# Reading nanobody mutations against a CsbD family protein

The target is a CsbD family protein from Guyparkeria.

Target sequence: MSAGRRRLPTMKRAKLHRSSVMKWDHIAGNWRSFIGHAEEYWGKITGDEFAVLEGKKDELIGKIQARYGVSEQEAREQIQEFQKRMKEELGAEGVPKK

Starting nanobody, numbered sequentially along the chain: QVQLVETGGGLVQAGGSLRLSCAASGSISSIRSMGWFRQAPGKEREFVATIVWSSGNTYYADSVKGRFTISRDNGKNMVYLQMHSLKPEDTAIYYCAASKFIGPERAKFWDYWGQGTQVTVSS

Predicted starting complex, target first:
Amino acid sequence: MSAGRRRLPTMKRAKLHRSSVMKWDHIAGNWRSFIGHAEEYWGKITGDEFAVLEGKKDELIGKIQARYGVSEQEAREQIQEFQKRMKEELGAEGVPKK
Amino acid sequence: QVQLVETGGGLVQAGGSLRLSCAASGSISSIRSMGWFRQAPGKEREFVATIVWSSGNTYYADSVKGRFTISRDNGKNMVYLQMHSLKPEDTAIYYCAASKFIGPERAKFWDYWGQGTQVTVSS
């Protein structure tokens, strides 16, 4: 009598909303593991300079603005592109290997 | 959606100068940097120079600092590479590239590429 009460499988697992970027809280919580990737994107910022930021997004925004001469809006767009590329490379909850 | 066309390559004697041009067209509003890469036979494509679109800030590979100047034309979608004091080791296909990112030096982070223009420096 149990075969007739099958729960419908969940809908498609992948929903599109916000699936294109890795959340900043995840990056910040693993910041030291992400510094190497950050250096590839913003090569004018050193690893020691990234470490001092401690994953604080507002401080990273300011550093990008100062080093590259771009607006706050442009710096935020760059960080969003970084988050997108990190998800594409590592998945939503991935962490770079040491 | 972004097309890049390089011009200005050619044959030049060592110590000479050459200016490359790159015209960008299409959906260029998303572009944040443009730059030049080069590829010599048997080698991987290497970074040469980049310019941040909004600020005009420039960055160079160590091997070309002091000899090459990247610039852009205000009001046109043109980027230039002025090369001076050319050496035989500068011989390569030079590629114009564009990126949504402001300063990547790795070719894999550049979204759009031209077809390349040959620069040959004879001794």
């Amino acid at each position: 009598m149990s075969a007739g009460r099958r729960r419908l499988p969940t809908m498609k697992r992948a929903k599109l909303h916000r699936s294109s970027v890795m959340k900043w809280d995840h990056i910040a919580g693993n910041w030291r593991s992400f510094i190497g990737h950050a250096e590839e994107y913003w090569g004018k910022i050193t690893g020691d300079e990234f470490a001092v930021l401690e994953g604080k997004k507002d401080e990273l925004i300011g550093k990008i603005q100062a080093r590259y001469g771009v607006s706050e809006q442009e710096a935020r767009e760059q960080i969003q592109e970084f988050q997108k590329r990190m998800k594409e490379e590592l998945g939503a909850e991935g962490v770079p290997k040491k | 959606q972004v097309q890049l066309v390089e011009t200005g390559g050619g044959l030049v004697q060592a110590g000479g100068s050459l200016r490359l041009s790159c015209a960008a067209s299409g959906s260029i509003s998303s572009i944040r940097s443009m730059g030049w890469f080069r590829q010599a036979p048997g080698k991987e494509r290497e970074f040469v120079a980049t310019i941040v679109w909004s600020s005009g800030n420039t960055y160079y590979a160590d091997s070309v600092k002091g000899r090459f100047t990247i610039s852009r034309d205000n009001g046109k979608n043109m980027v230039y590479l002025q090369m001076h004091s050319l050496k035989p080791e500068d011989t390569a296909i030079y590629y114009c590239a564009a990126s949504k990112f402001i300063g990547p030096e790795r070719a894999k982070f550049w979204d759009y590429w031209g077809q390349g223009t040959q620069v040959t420096v004879s001794s």

Every structure and binding effect described here is a computed prediction, and nothing has been measured.

## Y59->W

What happens when Y59, in the nanobody's CDR2 loop, becomes tryptophan? The design is predicted to bind better and becomes the reference, the best design so far, on which further mutations are made.

Both rings lie against the target's K44 and Y68. Tyrosine's hydrogen bond to the target's R67 backbone disappears, as does a contact between binder F101 and target F82. The broader tryptophan ring probably covers this patch well enough to outweigh those losses.

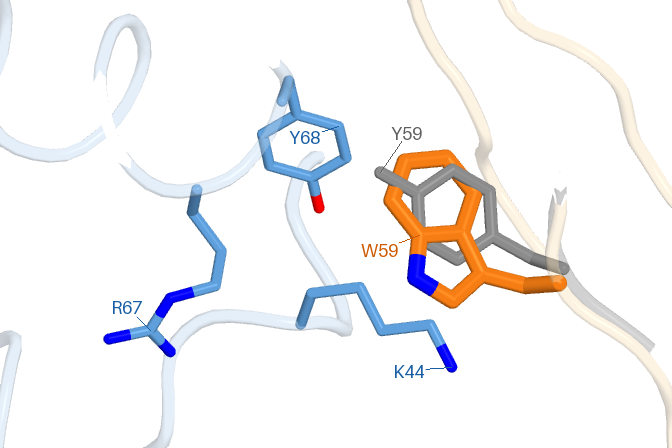
Y59->W beside target K44, R67 and Y68, with the old side chain in gray, the new one in orange and target residues in blue. In every panel, a dashed line is a polar contact in that particular model; the text goes by what most predictions agree on, which may be fewer bonds.

## F109->L

Can leucine stand in for F109 in CDR3? The prediction is about level, so the reference keeps phenylalanine.

Either side chain rests against the target's E40 and Y41. This suggests that hydrophobic bulk matters more here than an aromatic ring.

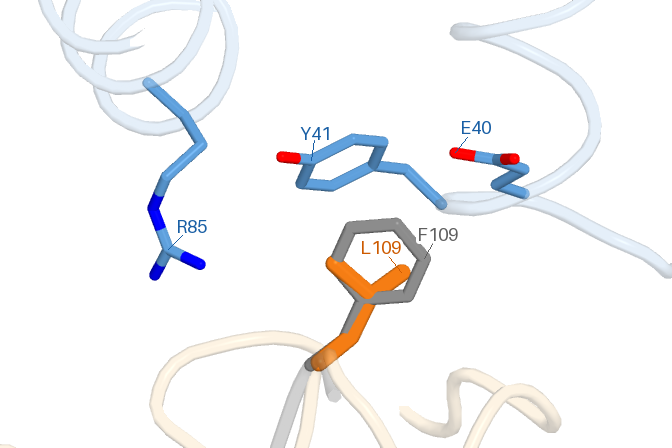
F109->L with target E40, Y41 and R85.

## S54->Y

How does tyrosine fare in place of S54 in CDR2? It comes out far behind in the prediction, and serine stays.

The serine hydrogen-bonds to the target's E74. With tyrosine, the nanobody cannot be placed reliably on the target. A hydroxyl at the end of a large ring probably cannot do the same job as one close to the backbone.

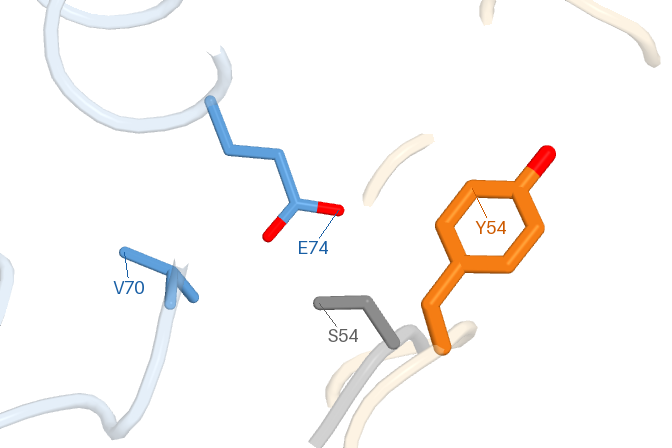
S54->Y with target V70 and E74.

## K100->A

What comes of trimming K100 in CDR3 to alanine? The design is predicted to bind worse and is set aside.

Alanine keeps the backbone hydrogen bond to the target's Q78 and removes a positive charge close to the target's K84. That sounds helpful, so these contacts do not explain the result. Perhaps lysine's long chain or charge is useful near the target's acidic E81.

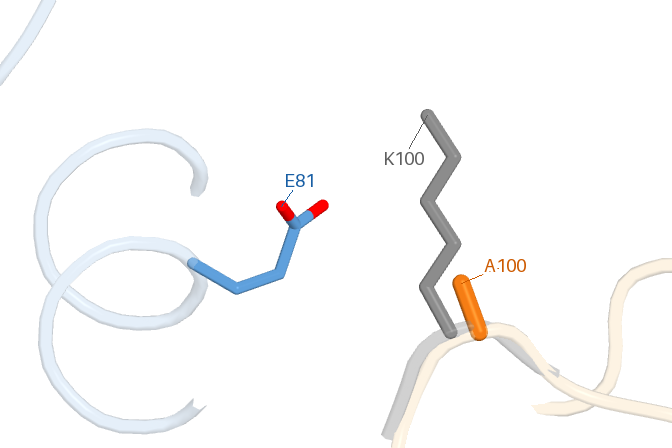
K100->A with target E81.

## K108->Y

How does the design respond to tyrosine at K108 in CDR3? Predicted binding is far worse, so lysine remains.

The lysine forms a salt bridge, a pairing of opposite charges, with the target's E40. Tyrosine only grazes the target's R85 and E89. Trading a charge pair for such glancing contact is the likely cost.

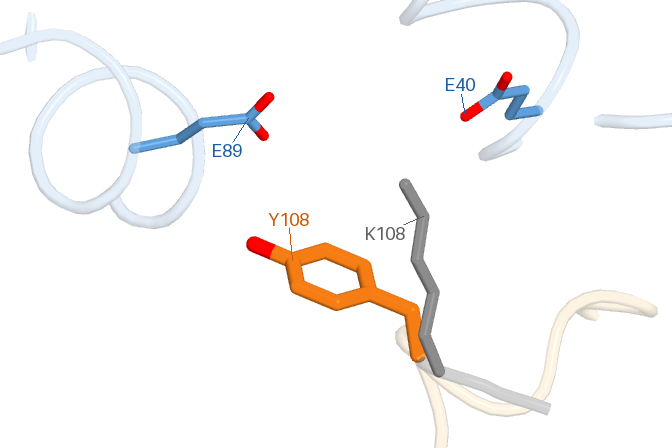
K108->Y with target E40 and E89.

## V52->M

What does methionine do at V52 in CDR2? The design falls far behind in the prediction and is dropped.

Valine makes only light contact with the target's Y68 and V70, and methionine yields no dependable model of the complex. A longer, unbranched chain may fit poorly here or change the loop's shape.

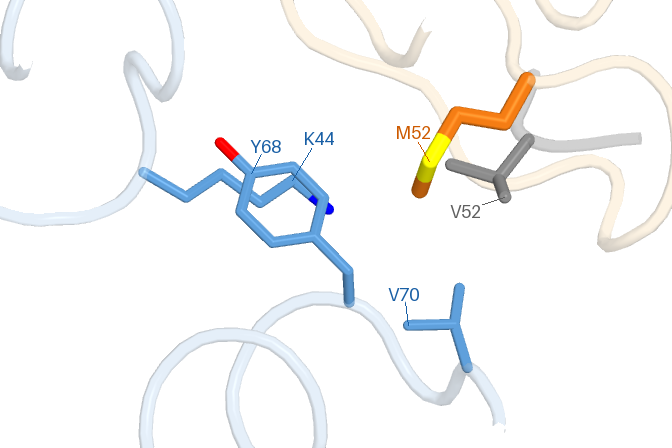
V52->M with target K44, Y68 and V70.

## V52->I

And isoleucine at the same position? Predicted binding is essentially unchanged, and the reference retains valine.

Isoleucine makes fuller contact with the target's Y68, to no clear benefit. Like valine, it branches right next to the backbone, which may be why it is tolerated.

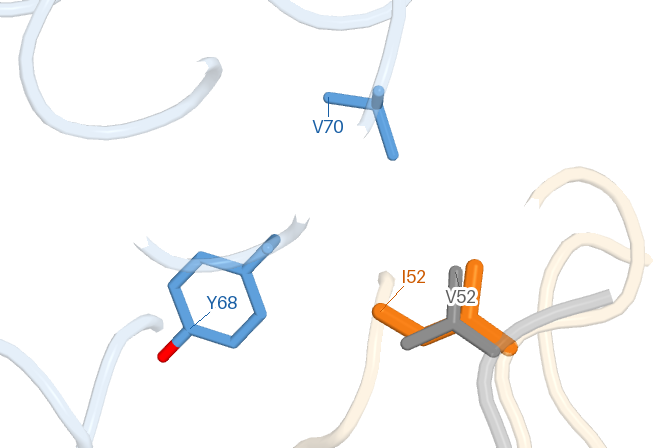
V52->I with target Y68 and V70.

## S55->G

What if S55 in CDR2 becomes glycine? This design comes out behind in the prediction and is not kept.

Serine hydrogen-bonds to the backbone of the target's Y68 and nestles against its G69. Glycine loses the bond and just brushes G69. The small hydroxyl seems to help anchor the loop, and glycine may also make the loop more flexible.

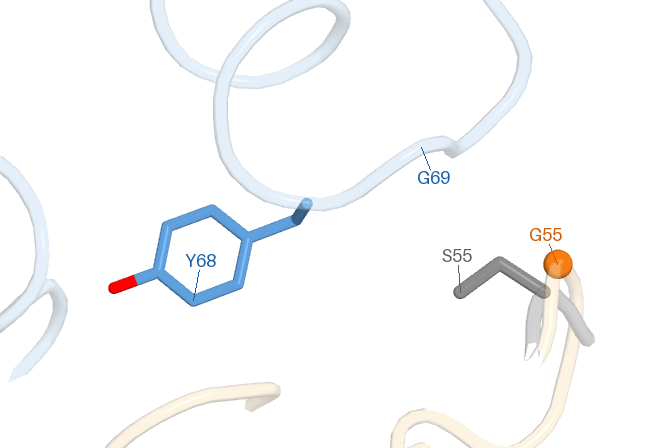
S55->G with target Y68 and G69.

## S55->W

How does tryptophan compare with that same serine? It is predicted to bind far worse, so S55 stays.

No trustworthy bound arrangement emerges. Since serine sits directly against the target's backbone at Y68 and G69, there is probably no room for a double ring.

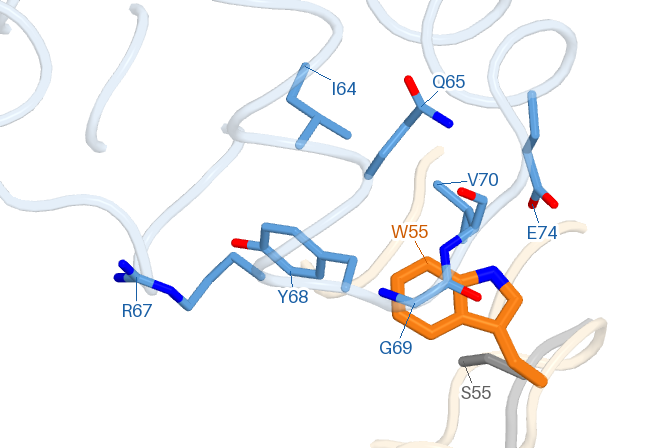
S55->W laid onto the earlier design's pose, with target I64, Q65, R67, Y68, G69, V70 and E74.

## P104->L

What is the effect of leucine at P104 in CDR3? The prediction puts it behind the reference, which keeps proline.

Proline only skims the target's E40 and Y41, whereas leucine settles against Y41. Closer contact therefore does not account for the outcome. Proline restricts the backbone, and its value may lie in holding the loop's shape.

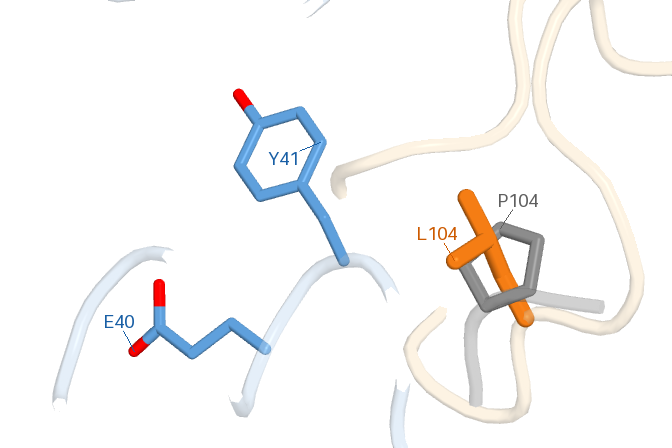
P104->L with target E40 and Y41.

## V52->A

What about alanine at V52 in CDR2? The design is predicted to bind far worse, and valine is retained.

Valine's light touch on the target's Y68 and V70 gives way to a complex that cannot be modelled with confidence. Taken with methionine and isoleucine, this suggests a need for a compact, branched side chain, perhaps to support the loop. A residue can matter even when it hardly meets the target.

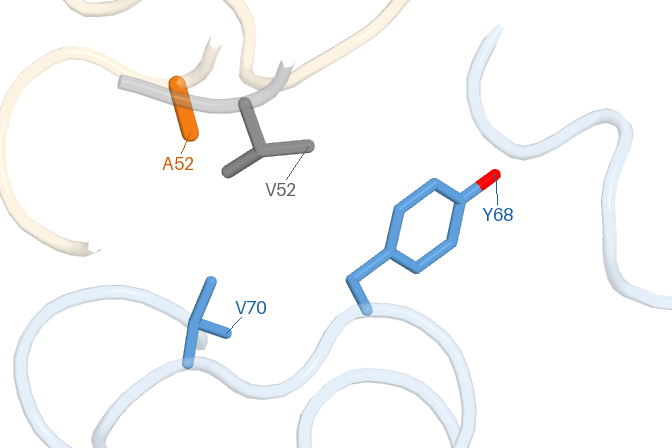
V52->A with target Y68 and V70.

## E105->K

What follows from reversing the charge of E105 in CDR3? Predicted binding is worse, and the mutation is not carried forward.

Glutamate forms a salt bridge with the target's K44. Lysine instead lies against the target's G43, and its backbone hydrogen-bonds to the backbone of target E40. Binder F101 also regains contact with target F82. Placing a positive charge near K44, where a negative one had been, plausibly outweighs these gains.

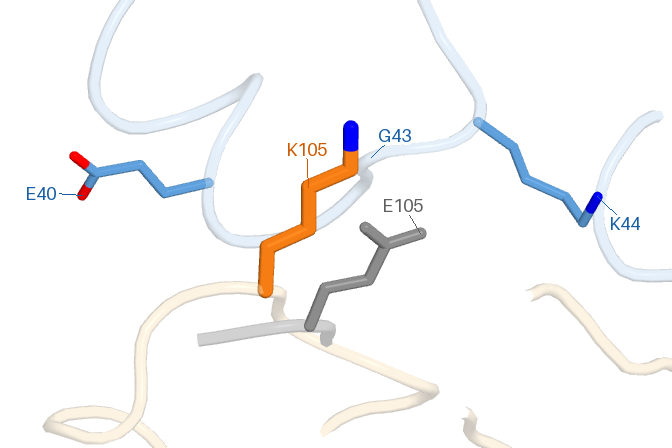
E105->K with target E40, G43 and K44.

## N57->V

How does valine do in place of N57 in CDR2? It comes out ahead in the prediction and joins W59 in the new reference.

Asparagine hydrogen-bonds to the backbone of the target's Y68, while valine makes nonpolar contact with that residue. An exposed hydrogen bond competes with water and can be worth little, so covering Y68 may be the better use of this position.

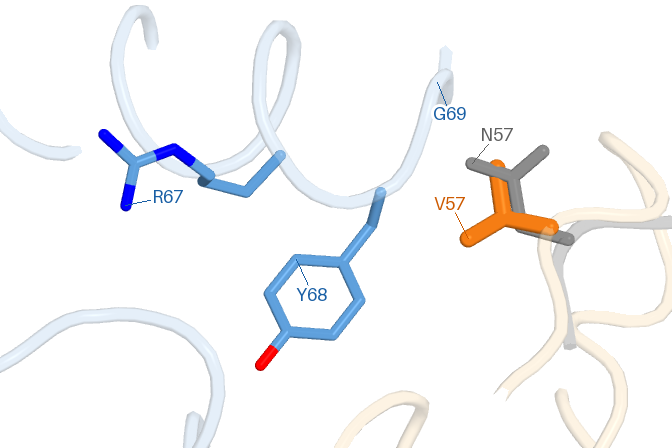
N57->V with target R67, Y68 and G69.

## R32->Y

What happens with tyrosine at R32 in CDR1? The design lands far behind in the prediction, so arginine stays.

In the reference, arginine lies along the target's E74 and forms salt bridges with both E74 and E77. Tyrosine touches the target's E74 and Q78 and hydrogen-bonds to E77, but it carries no charge. This acidic patch appears to need a positive partner.

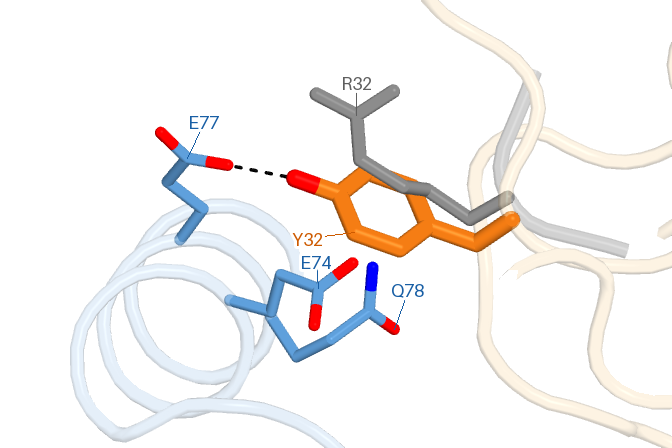
R32->Y with target E74, E77 and Q78.

## S54->K

How does lysine fare at S54 in CDR2? It is predicted to bind worse, and the reference is unchanged.

Serine's hydrogen bond to the target's E74 is lost, and lysine scarcely contacts that glutamate despite its opposite charge. Binder G103 gains a backbone hydrogen bond to target G43, and binder E105 comes to rest against G43, but these evidently do not compensate. As with tyrosine, the side chain is probably too long for the spot.

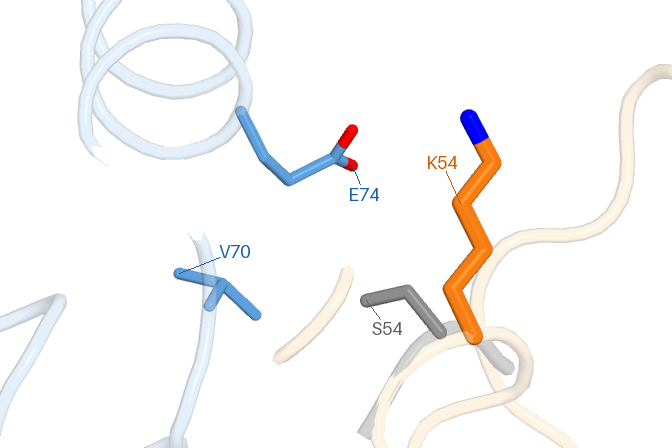
S54->K with target V70 and E74.

## I102->Y

What does tyrosine bring at I102 in CDR3? Predicted binding is better, and Y102 enters the reference alongside V57 and W59.

Isoleucine contacts the target's W42, Y68, V70 and Q78, with a backbone hydrogen bond to Q78. Tyrosine gives up that bond and W42, keeps the other contacts and reaches the target's I64. Nearby, binder F101 picks up target W42 and F82, and binder K100 leans on target E81, although binder R32 no longer lies along target E74. The larger ring seems to fill this mostly hydrophobic pocket more fully and help seat its neighbors.

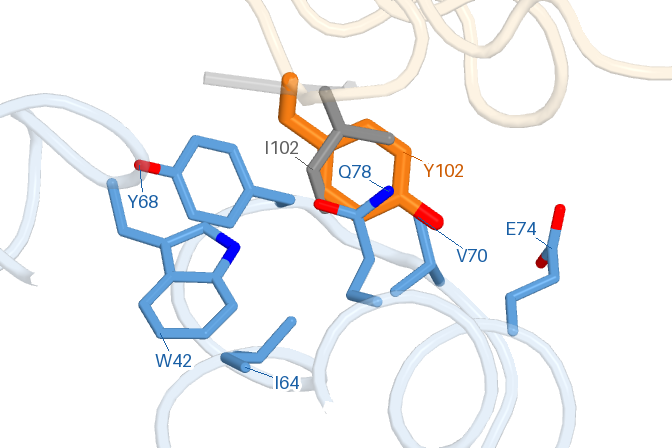
I102->Y with target W42, I64, Y68, V70, E74 and Q78.

## E105->P

What does proline do at E105 in CDR3? The design comes out ahead in the prediction and becomes the reference.

In the Y102 design, the glutamate has no consistent contact with the target, so there is no longer a steady salt bridge to lose. Proline fits against the target's E40 and G43 and may stiffen the loop. Unlike the lysine tried earlier, it brings no positive charge toward the target's K44.

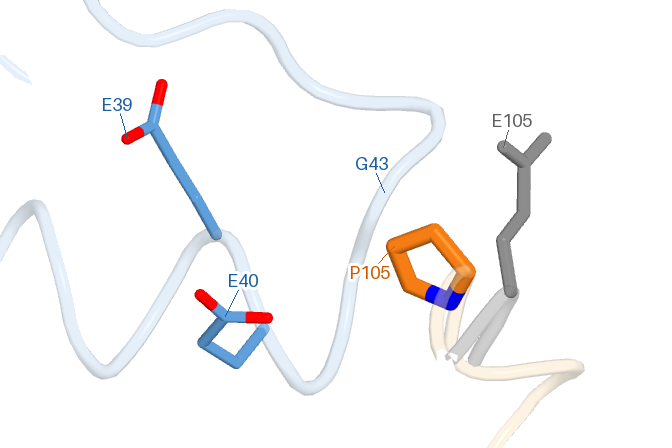
E105->P with target E39, E40 and G43.

## The resulting nanobody

The best design is N57->V + Y59->W + I102->Y + E105->P. It is predicted to bind far better than the starting nanobody, and its interface is modelled with confidence.

Final sequence: QVQLVETGGGLVQAGGSLRLSCAASGSISSIRSMGWFRQAPGKEREFVATIVWSSGVTWYADSVKGRFTISRDNGKNMVYLQMHSLKPEDTAIYYCAASKFYGPPRAKFWDYWGQGTQVTVSS

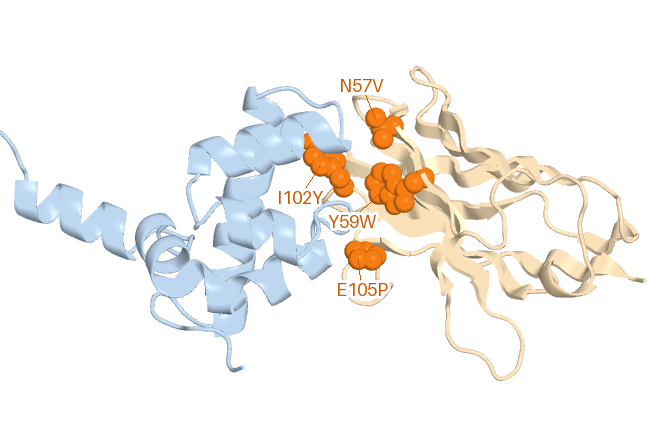
The whole final complex, with the target in pale blue, the binder in pale orange and the side chains that differ from the start as orange spheres.

## What this target wants from a binder

The predictions favor an aromatic core. Binder Y102 sits among the target's I64, Y68, V70 and Q78, while binder F101, never itself varied, spans the target's Y41, W42, E81, F82 and R85. Binder W59 covers target K44 and Y68. Valine is favored at binder position 57, although its contact with Y68 is not evident in the final model. At binder position 109, either phenylalanine or leucine serves against target E40 and Y41.

Around that core, the predictions favor charged partners. Binder R32 pairs with target E77, and binder D111 with target R85. Lysine is preferred over alanine at binder position 100 and over tyrosine at 108, though in the final model it is binder R106 that pairs with target E40.

The binder's loops appear to need compact residues: serines at 54 and 55 for hydrogen bonds to target E74 and the Y68 backbone, valine or isoleucine at 52, and prolines at 104 and 105. The predictions argue against long or bulky side chains at 54 and 55, glycine at 55, alanine or methionine at 52, leucine at 104, lysine at 105, and swapping the positive charge at 32 or 108 for tyrosine.